Interviewer: What surface of the target does the binder cover?

Designer: The target is a transcriptional regulator from Actinomycetes, possibly just one domain of it. The binder, a nanobody, covers a loop and the helices on either side, reaching nearby strands and a more distant helix. Greasy side chains mix with polar and charged ones there. Every structure and outcome we discuss is computed, not measured.

Interviewer: Here is the target: MTTSGRPLKDILPNVIHSPIRLSILGVLNQVDQIYFSDLKGLIGVSDAELSRQLRVLEQDHIVAISKRRENRKSVTVVSLTEDGRSRFEDYLSELNTIVNGRL

And the starting nanobody: QVQLQESGGGLVQAGGSLRLSCAASGRTFSINAMGWFRQAPGKEREFVAAVKFNRGKTYYADSVKGRFTISRDNAKNTVFLQMNSLKPEDTAVYYCAGARLGPSKKKEEEFDYWGKGTQVTVSS

In silico complex, binder last:
């Protein structure tokens, strides 16, 4: 891959290629949408850490964050955008190629 | 916060058909997969079928493949279990279950919400 001139970060974008963000995106790719509280429980991080990571993903338009009213409470719902789902699937395809296809 | 209500159980002759329904209510965004387990007297509860809501992938126990079909009403938080070619061995209490993420190993611990169960009895 070195002679091709493509660094790994261009193949595996840093916004996605992160232990915590991969875990988040892995969950989001398996659901249409999810409560922030459920996502936090599944990932096992603090509110502050999850919020920080979701902001990174939202700023790059990978996730959508919606506020909703349920029984007079404000709840936060998280989902992949269409672009975010496509980009994550491209990431998984490139990762699979690296692991299985170029040996 | 999530309630699951089964319906459609009853008595049926071997070779017959029955359709179970399960309706979810409450915090339904917490549910991203639903399925069915069953427990016969003196036996452990076993996996029957499940569907993930994202992309609709389905899972079946080997003992029911080809005879049972799980489906979902896309507009509602309701799943159905169509049971055809019923055998006396299918006699059990059938439990609806819901999951925050969904099954990968077809195990009880992957499901977070449970209904009270509905009796299915298949007479010979």
């Amino acid at each position: 891959m070195t002679t091709s001139g493509r660094p790994l970060k261009d193949i595996l974008p840093n916004v996605i290629h992160s232990p915590i963000r991969l875990s988040i995106l892995g969950v989001l790719n398996q659901v249409d949408q999810i409560y922030f509280s459920d996502l936090k429980g599944l990932i096992g991080v603090s509110d502050a850490e999850l919020s920080r990571q979701l902001r990174v993903l939202e700023q790059d338009h990978i996730v959508a964050i919606s506020k909703r009213r349920e029984n007079r409470k404000s709840v936060t719902v998280v989902s992949l955008t269409e672009d975010g789902r496509s980009r994550f699937e491209d990431y998984l395809s490139e990762l699979n190629t690296i692991v299985n296809g170029r040996l | 916060q999530v309630q699951l209500q089964e319906s459609g159980g009853g008595l049926v002759q071997a070779g017959g058909s029955l359709r179970l329904s399960c309706a979810a209510s409450g915090r339904t965004f917490s549910i991203n997969a639903m399925g069915w387990f069953r427990q016969a007297p003196g036996k452990e509860r076993e996996f029957v079928a499940a569907v993930k809501f994202n992309r609709g992938k389905t899972y079946y126990a080997d003992s029911v493949k080809g005879r049972f079909t799980i489906s979902r009403d896309n507009a509602k938080n309701t799943v159905f279990l169509q049971m055809n070619s019923l055998k006396p061995e299918d006699t059990a209490v059938y439990y609806c279950a819901g999951a925050r993420l969904g099954p990968s190993k077809k195990k009880e611990e992957e499901f977070d919400y449970w209904g009270k169960g509905t009796q299915v009895t298949v007479s010979s």

Numbering runs sequentially along each chain, with no antibody scheme. Each variant is compared with the parent, the best design so far. What does L101->T do?

Designer: L101, in the binder's CDR3, rests against target V27 and Q30. The variant underperforms in silico and yields no reliable pose. Threonine is shorter and more polar, so it probably covers this helix less well.

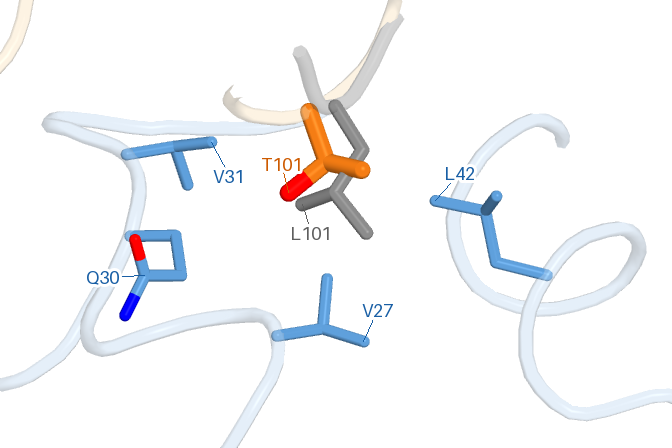
L101->T near target V27, Q30, V31 and L42, with the old side chain gray, the new one orange and target residues blue. In every panel, a dashed line is a polar contact in that particular model; the text follows the consensus of the predictions, so the two can differ.

Interviewer: And N32->Y, in CDR1?

Designer: The binder's asparagine lies against target V31. With tyrosine, the design underperforms badly in silico. The prediction settles on no clear arrangement, so I can only suspect that the ring or its hydroxyl is hard to accommodate beside the target loop.

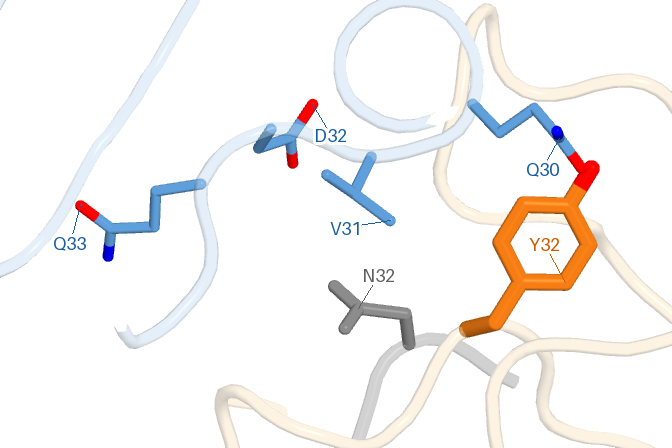
N32->Y near target Q30, V31, D32 and Q33.

Interviewer: What about L101->D?

Designer: This replaces the same leucine, on target V27 and Q30. It underperforms in silico, again without a trustworthy pose. Burying a carboxylate against a partly greasy surface would mean stripping away its water, which may be the cost.

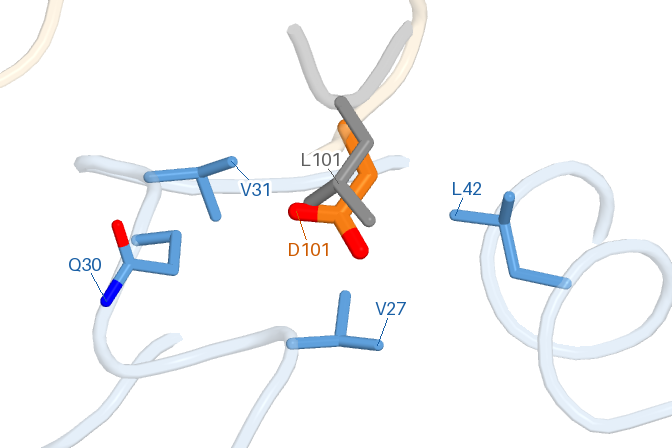
L101->D beside target V27, Q30, V31 and L42.

Interviewer: How does T28->G fare?

Designer: The binder's T28 only grazes target Y35. In silico, glycine underperforms the parent, and its placement is uncertain. So little contact hardly explains that, though glycine's flexibility might loosen CDR1.

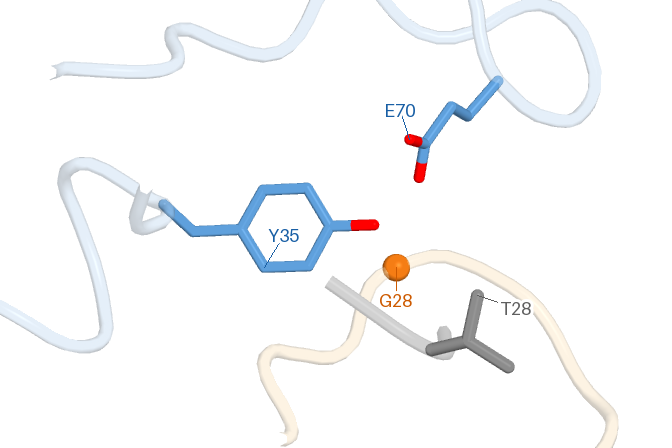
T28->G, laid onto the parent's pose, near target Y35 and E70.

Interviewer: What happens with N32->F?

Designer: The asparagine on target V31 gives way to a plain aromatic ring. The variant runs level with the parent in silico and isn't kept. Phenylalanine touches target V31 and I34, and binder L101 picks up V31. Meanwhile binder K52, R100 and L101 lose their contacts with target Q30, D38 and V27, respectively, so gains and losses may cancel. Since a ring can fit, tyrosine's trouble may be its hydroxyl.

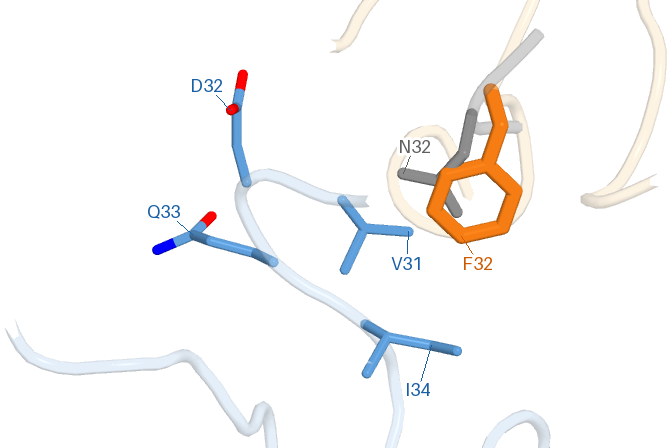
N32->F among target V31, D32, Q33 and I34.

Interviewer: And S30->F?

Designer: The binder's S30 sits against target Y35 and hydrogen-bonds to target D38. This variant underperforms by a wide margin in silico, and no dependable pose emerges. Phenylalanine can't make that side-chain bond and is probably too bulky for the space.

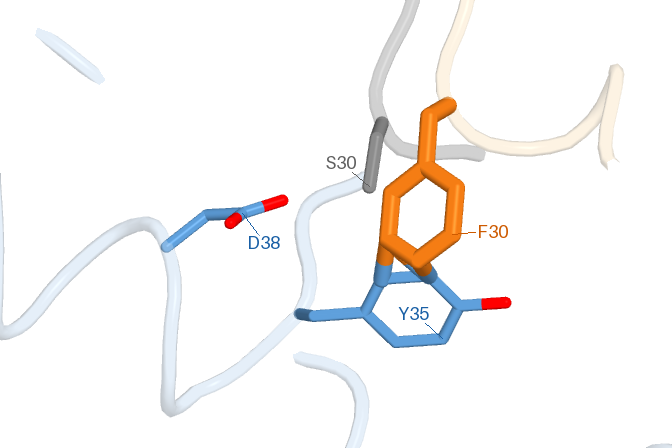
S30->F beside target Y35 and D38.

Interviewer: Next door, what does F29->S do?

Designer: The binder's F29 spreads across target Q33, Y35, R68 and V77. On this parent, still the starting design, serine underperforms in silico. There is no convincing pose to inspect, but the interface may depend on that broad ring contact.

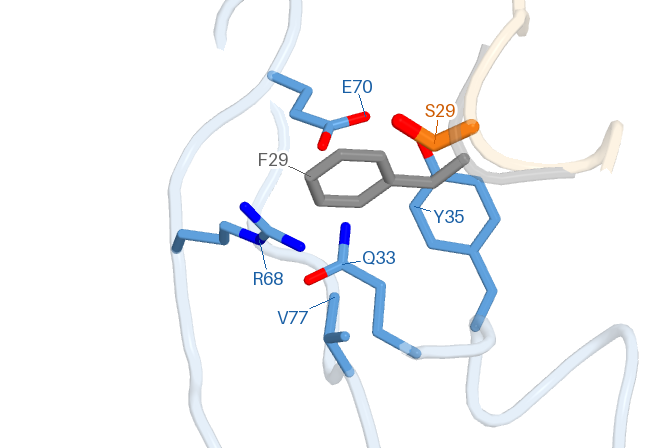
F29->S near target Q33, Y35, R68, E70 and V77.

Interviewer: Over in CDR3, what about R100->I?

Designer: The binder's arginine leans on target D38. Isoleucine outperforms it in silico, and this variant becomes the parent. I100 touches target I34 as well as D38. Binder S30 now also nestles against both and hydrogen-bonds to the backbone of target Y35. Binder K52 loses its bond to target Q30, and binder L101 leaves target V27.

Arginine beside aspartate looks attractive, but no salt bridge is predicted for that pair. A compact hydrophobic side chain probably suits I34 better and lets CDR1 settle closer.

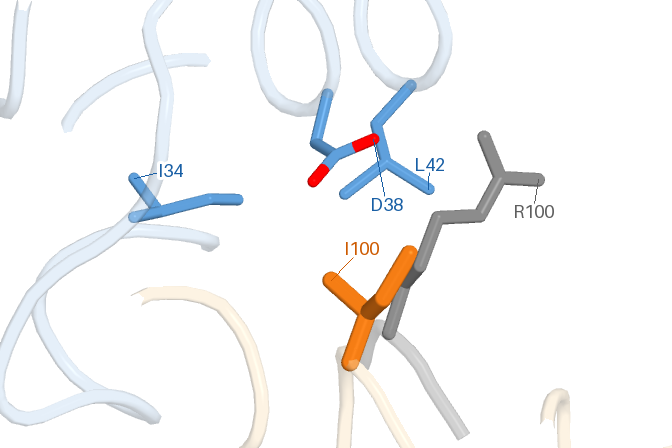
R100->I beside target I34, D38 and L42.

Interviewer: With that parent, how does L101->Y do?

Designer: The binder's leucine now touches target Q30 and L42. The tyrosine variant underperforms in silico. The ring keeps both contacts and adds target V27, and binder K52 regains its bond to Q30. But binder S30 loses its new packing on target I34 and D38 and its bond to the Y35 backbone. The larger residue seems to shift the binder at CDR1's expense.

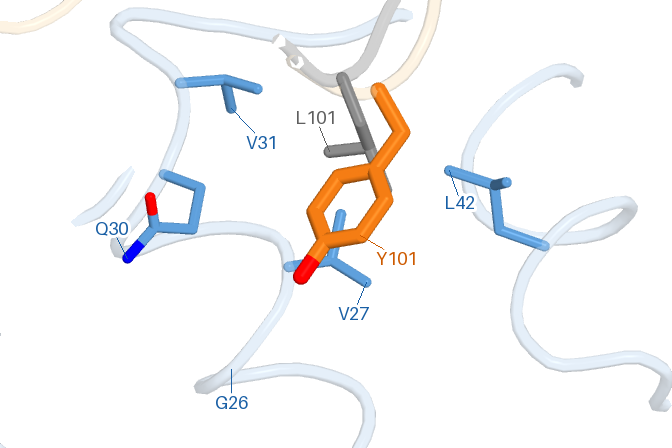
L101->Y near target G26, V27, Q30, V31 and L42.

Interviewer: And S30->T?

Designer: The binder's serine fits against target I34, Y35 and D38, bonding to the Y35 backbone and to D38. Threonine underperforms it in silico. It keeps only the Y35 packing and the D38 bond. Binder N32 also loses hydrogen bonds to the backbone of target D32 and Q33, although binder K52 recovers target Q30. One extra methyl may be enough to push the loops apart.

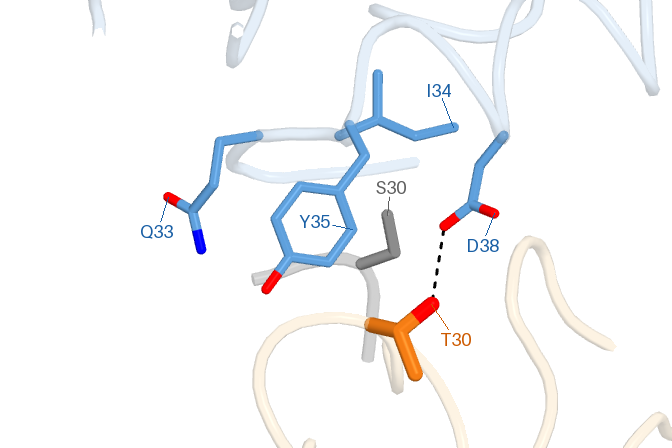
S30->T next to target Q33, I34, Y35 and D38.

Interviewer: What does F29->S do with I100 in place?

Designer: Here the binder's phenylalanine touches target Q33, Y35, R68, E70 and V77. This time serine outperforms the parent in silico, so it is carried forward with I100. S29 lies against target Y35, bonds to it through its own backbone, and hydrogen-bonds to target E70.

The two F29->S variants differ only at binder position 100. Perhaps once isoleucine helps seat CDR1, the ring is dispensable, and a small polar residue better suits the charged strand nearby.

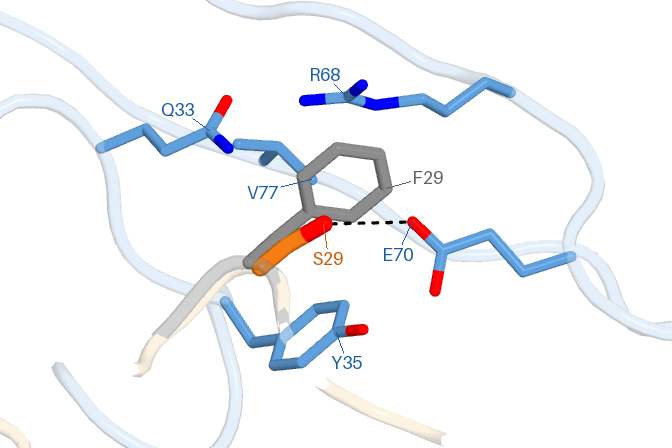
F29->S in the I100 parent, near target Q33, Y35, R68, E70 and V77.

Interviewer: How about R27->L?

Designer: The binder's R27 rests on target Y35, close to the like charge of target K73. In silico, the leucine variant outperforms the parent and takes its place. L27 keeps the Y35 contact and adds target E70. It likely helps by removing repulsion while still offering a greasy surface to the tyrosine ring.

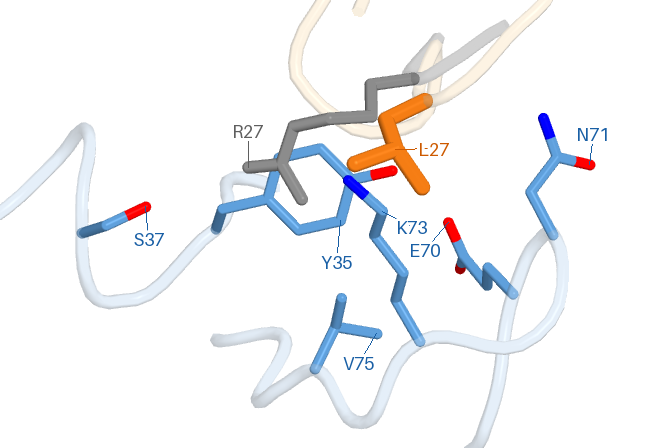
R27->L near target Y35, S37, E70, N71, K73 and V75.

Interviewer: And T28->M?

Designer: In this parent, the backbone of binder T28 hydrogen-bonds to target Y35. Methionine underperforms in silico. The bond survives, so the contacts don't explain the drop. With glycine also falling short earlier, threonine's branched side chain may help shape CDR1.

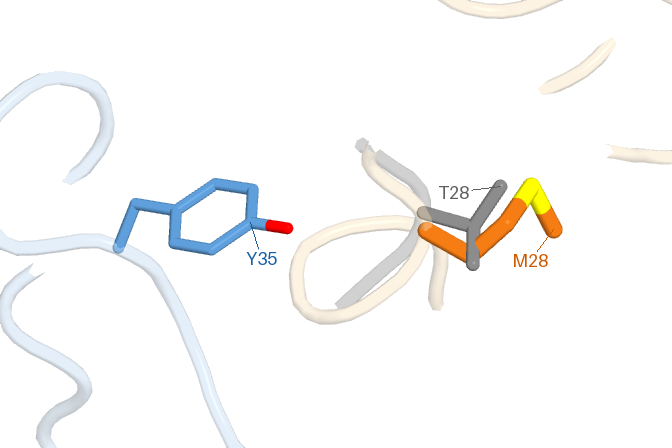
T28->M beside target Y35.

Interviewer: Moving to CDR2, what does N54->H do?

Designer: The binder's N54 touches target Q30 and V31 and hydrogen-bonds to target D32. Histidine makes no real difference in silico, so asparagine stays. H54 keeps those interactions and adds packing and a hydrogen bond with target R85. Extra contacts here apparently count for little.

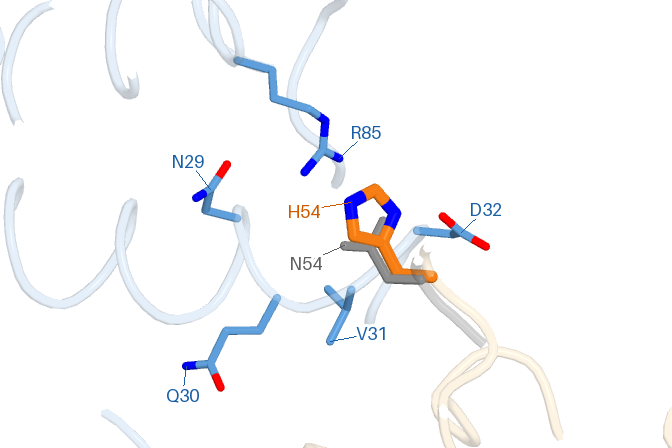
N54->H near target N29, Q30, V31, D32 and R85.

Interviewer: What about Y113->S?

Designer: This CDR3 tyrosine just brushes target D38. The variant matches the parent in silico and isn't adopted. Serine makes no lasting contact with the target, which suggests the ring contributes little.

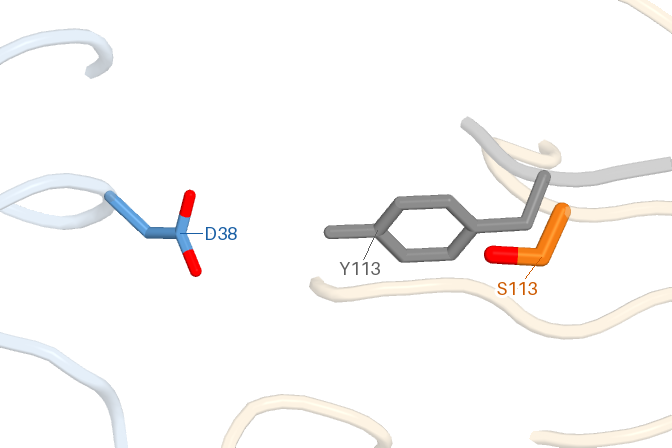
Y113->S near target D38.

Interviewer: And A33->S?

Designer: The binder's A33, in CDR1, has no consistent contact with the target. The result is a tie in silico, and the parent stands. Serine doesn't engage the target either, so its hydroxyl presumably finds no partner there.

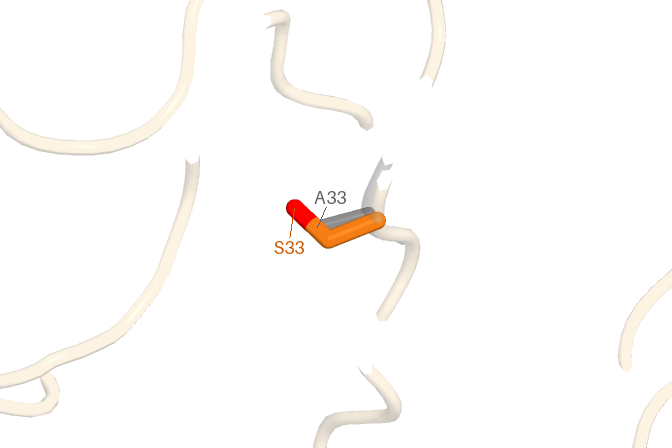
A33->S, with no target residue close enough to draw.

Interviewer: How does N54->L fare?

Designer: It removes the asparagine that touches target Q30 and V31 and bonds to D32. In silico the variant is on a par with the parent, which is retained. Leucine lies against target Q30, V31, D32 and R85 without the hydrogen bond. Added packing may compensate, or the position may simply be tolerant, as histidine also suggests.

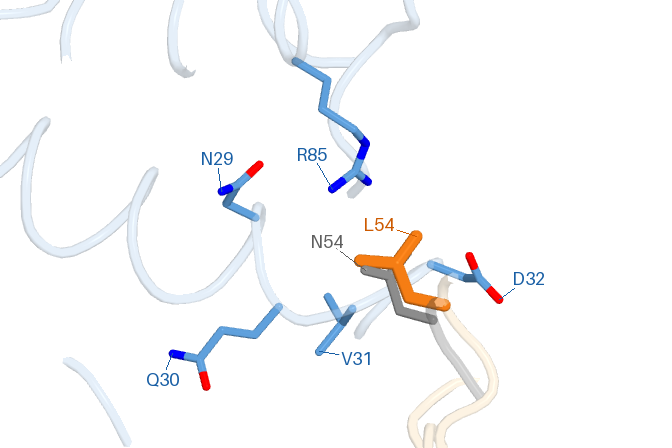
N54->L near target N29, Q30, V31, D32 and R85.

Interviewer: What happens with G26->R?

Designer: The binder's G26 makes only glancing contact with target N71. Arginine underperforms sharply in silico. It finds no steady partner. Binder L27 comes away from target Y35 and E70, and binder T28 loses its backbone bond to Y35, although binder S30 gains a backbone bond to target D38. Glycine may permit a backbone shape that this stretch needs in order to lie against the target.

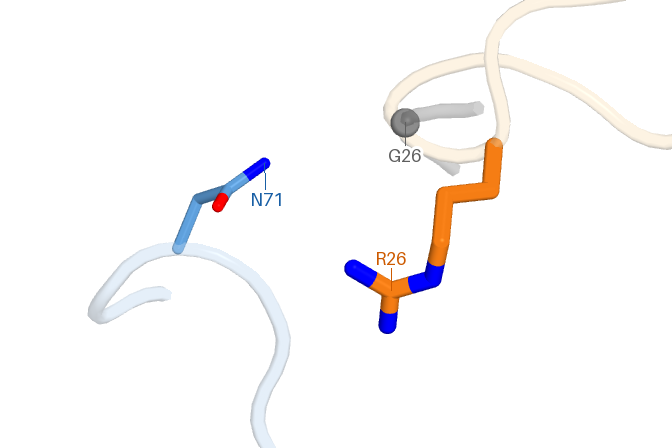
G26->R near target N71.

Interviewer: And S30->K?

Designer: The binder's serine is still tucked against target I34, Y35 and D38, with its two hydrogen bonds. In silico, lysine underperforms heavily. It does touch Y35 and form a salt bridge with D38, but the I34 contact and the bond to the Y35 backbone disappear. Binder T28 and S29 also lose their backbone bonds to Y35, and S29 loses a bond to target R68. As with phenylalanine and threonine, size is the likely problem, and a salt bridge doesn't make up for it.

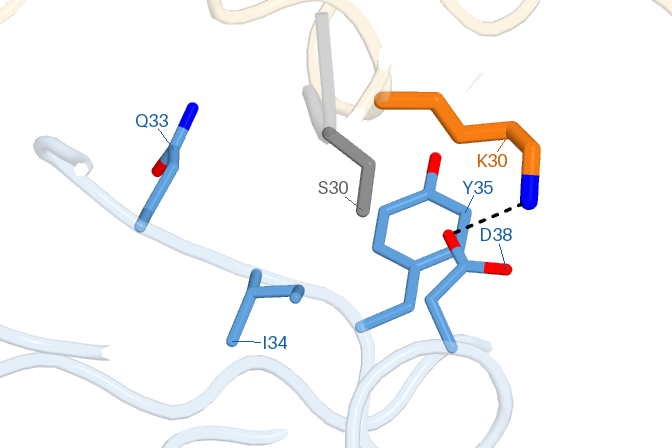
S30->K beside target Q33, I34, Y35 and D38.

Interviewer: Which design comes out best overall?

Designer: The one carrying R27->L/F29->S/R100->I. It outperforms the starting design by a large margin in silico, and its interface is predicted with confidence, though whether it really binds is unknown.

Its sequence is: QVQLQESGGGLVQAGGSLRLSCAASGLTSSINAMGWFRQAPGKEREFVAAVKFNRGKTYYADSVKGRFTISRDNAKNTVFLQMNSLKPEDTAVYYCAGAILGPSKKKEEEFDYWGKGTQVTVSS

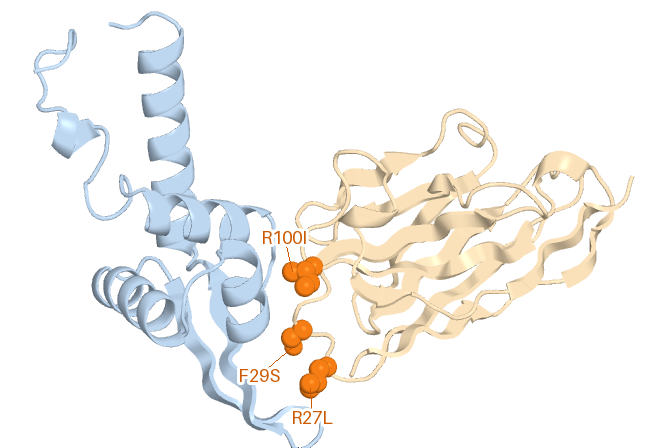
The whole final complex, with the target pale blue, the binder pale orange and the side chains that differ from the start as orange spheres.

Interviewer: So what does this target want from a binder?

Designer: The predictions favor CDR1 lying snugly along the target loop around I34 and Y35, with binder residues 27 to 30 all engaging Y35. They favor a hydrophobic leucine at binder position 27, in place of a positive charge near target K73, with glycine at 26 and threonine at 28 probably maintaining the loop's shape. Serine at 29 bonds to target R68 and E70, but it helps only in the design that already has I100. Position 30 needs the small hydroxyl side chain of serine, which reaches target D38 and the Y35 backbone. Binder N32 adds bonds to the backbone of the target loop, although phenylalanine is tolerated there in the starting design.

In CDR3, the predictions favor medium-sized aliphatic side chains: isoleucine at 100 against target I34 and D38, and leucine at 101 against target L42. Binder positions 33, 54 and 113 accept the substitutions tried. Binder R55 forms a salt bridge with target E89 while sitting near the like charge of R85, but its value is untested.

The predictions argue against anything larger than serine at binder position 30, arginine at 26, tyrosine at 32, and short polar, acidic or bulky aromatic replacements at 101. Above all, they disfavor gaining a contact at the price of CDR1's close fit against target Y35.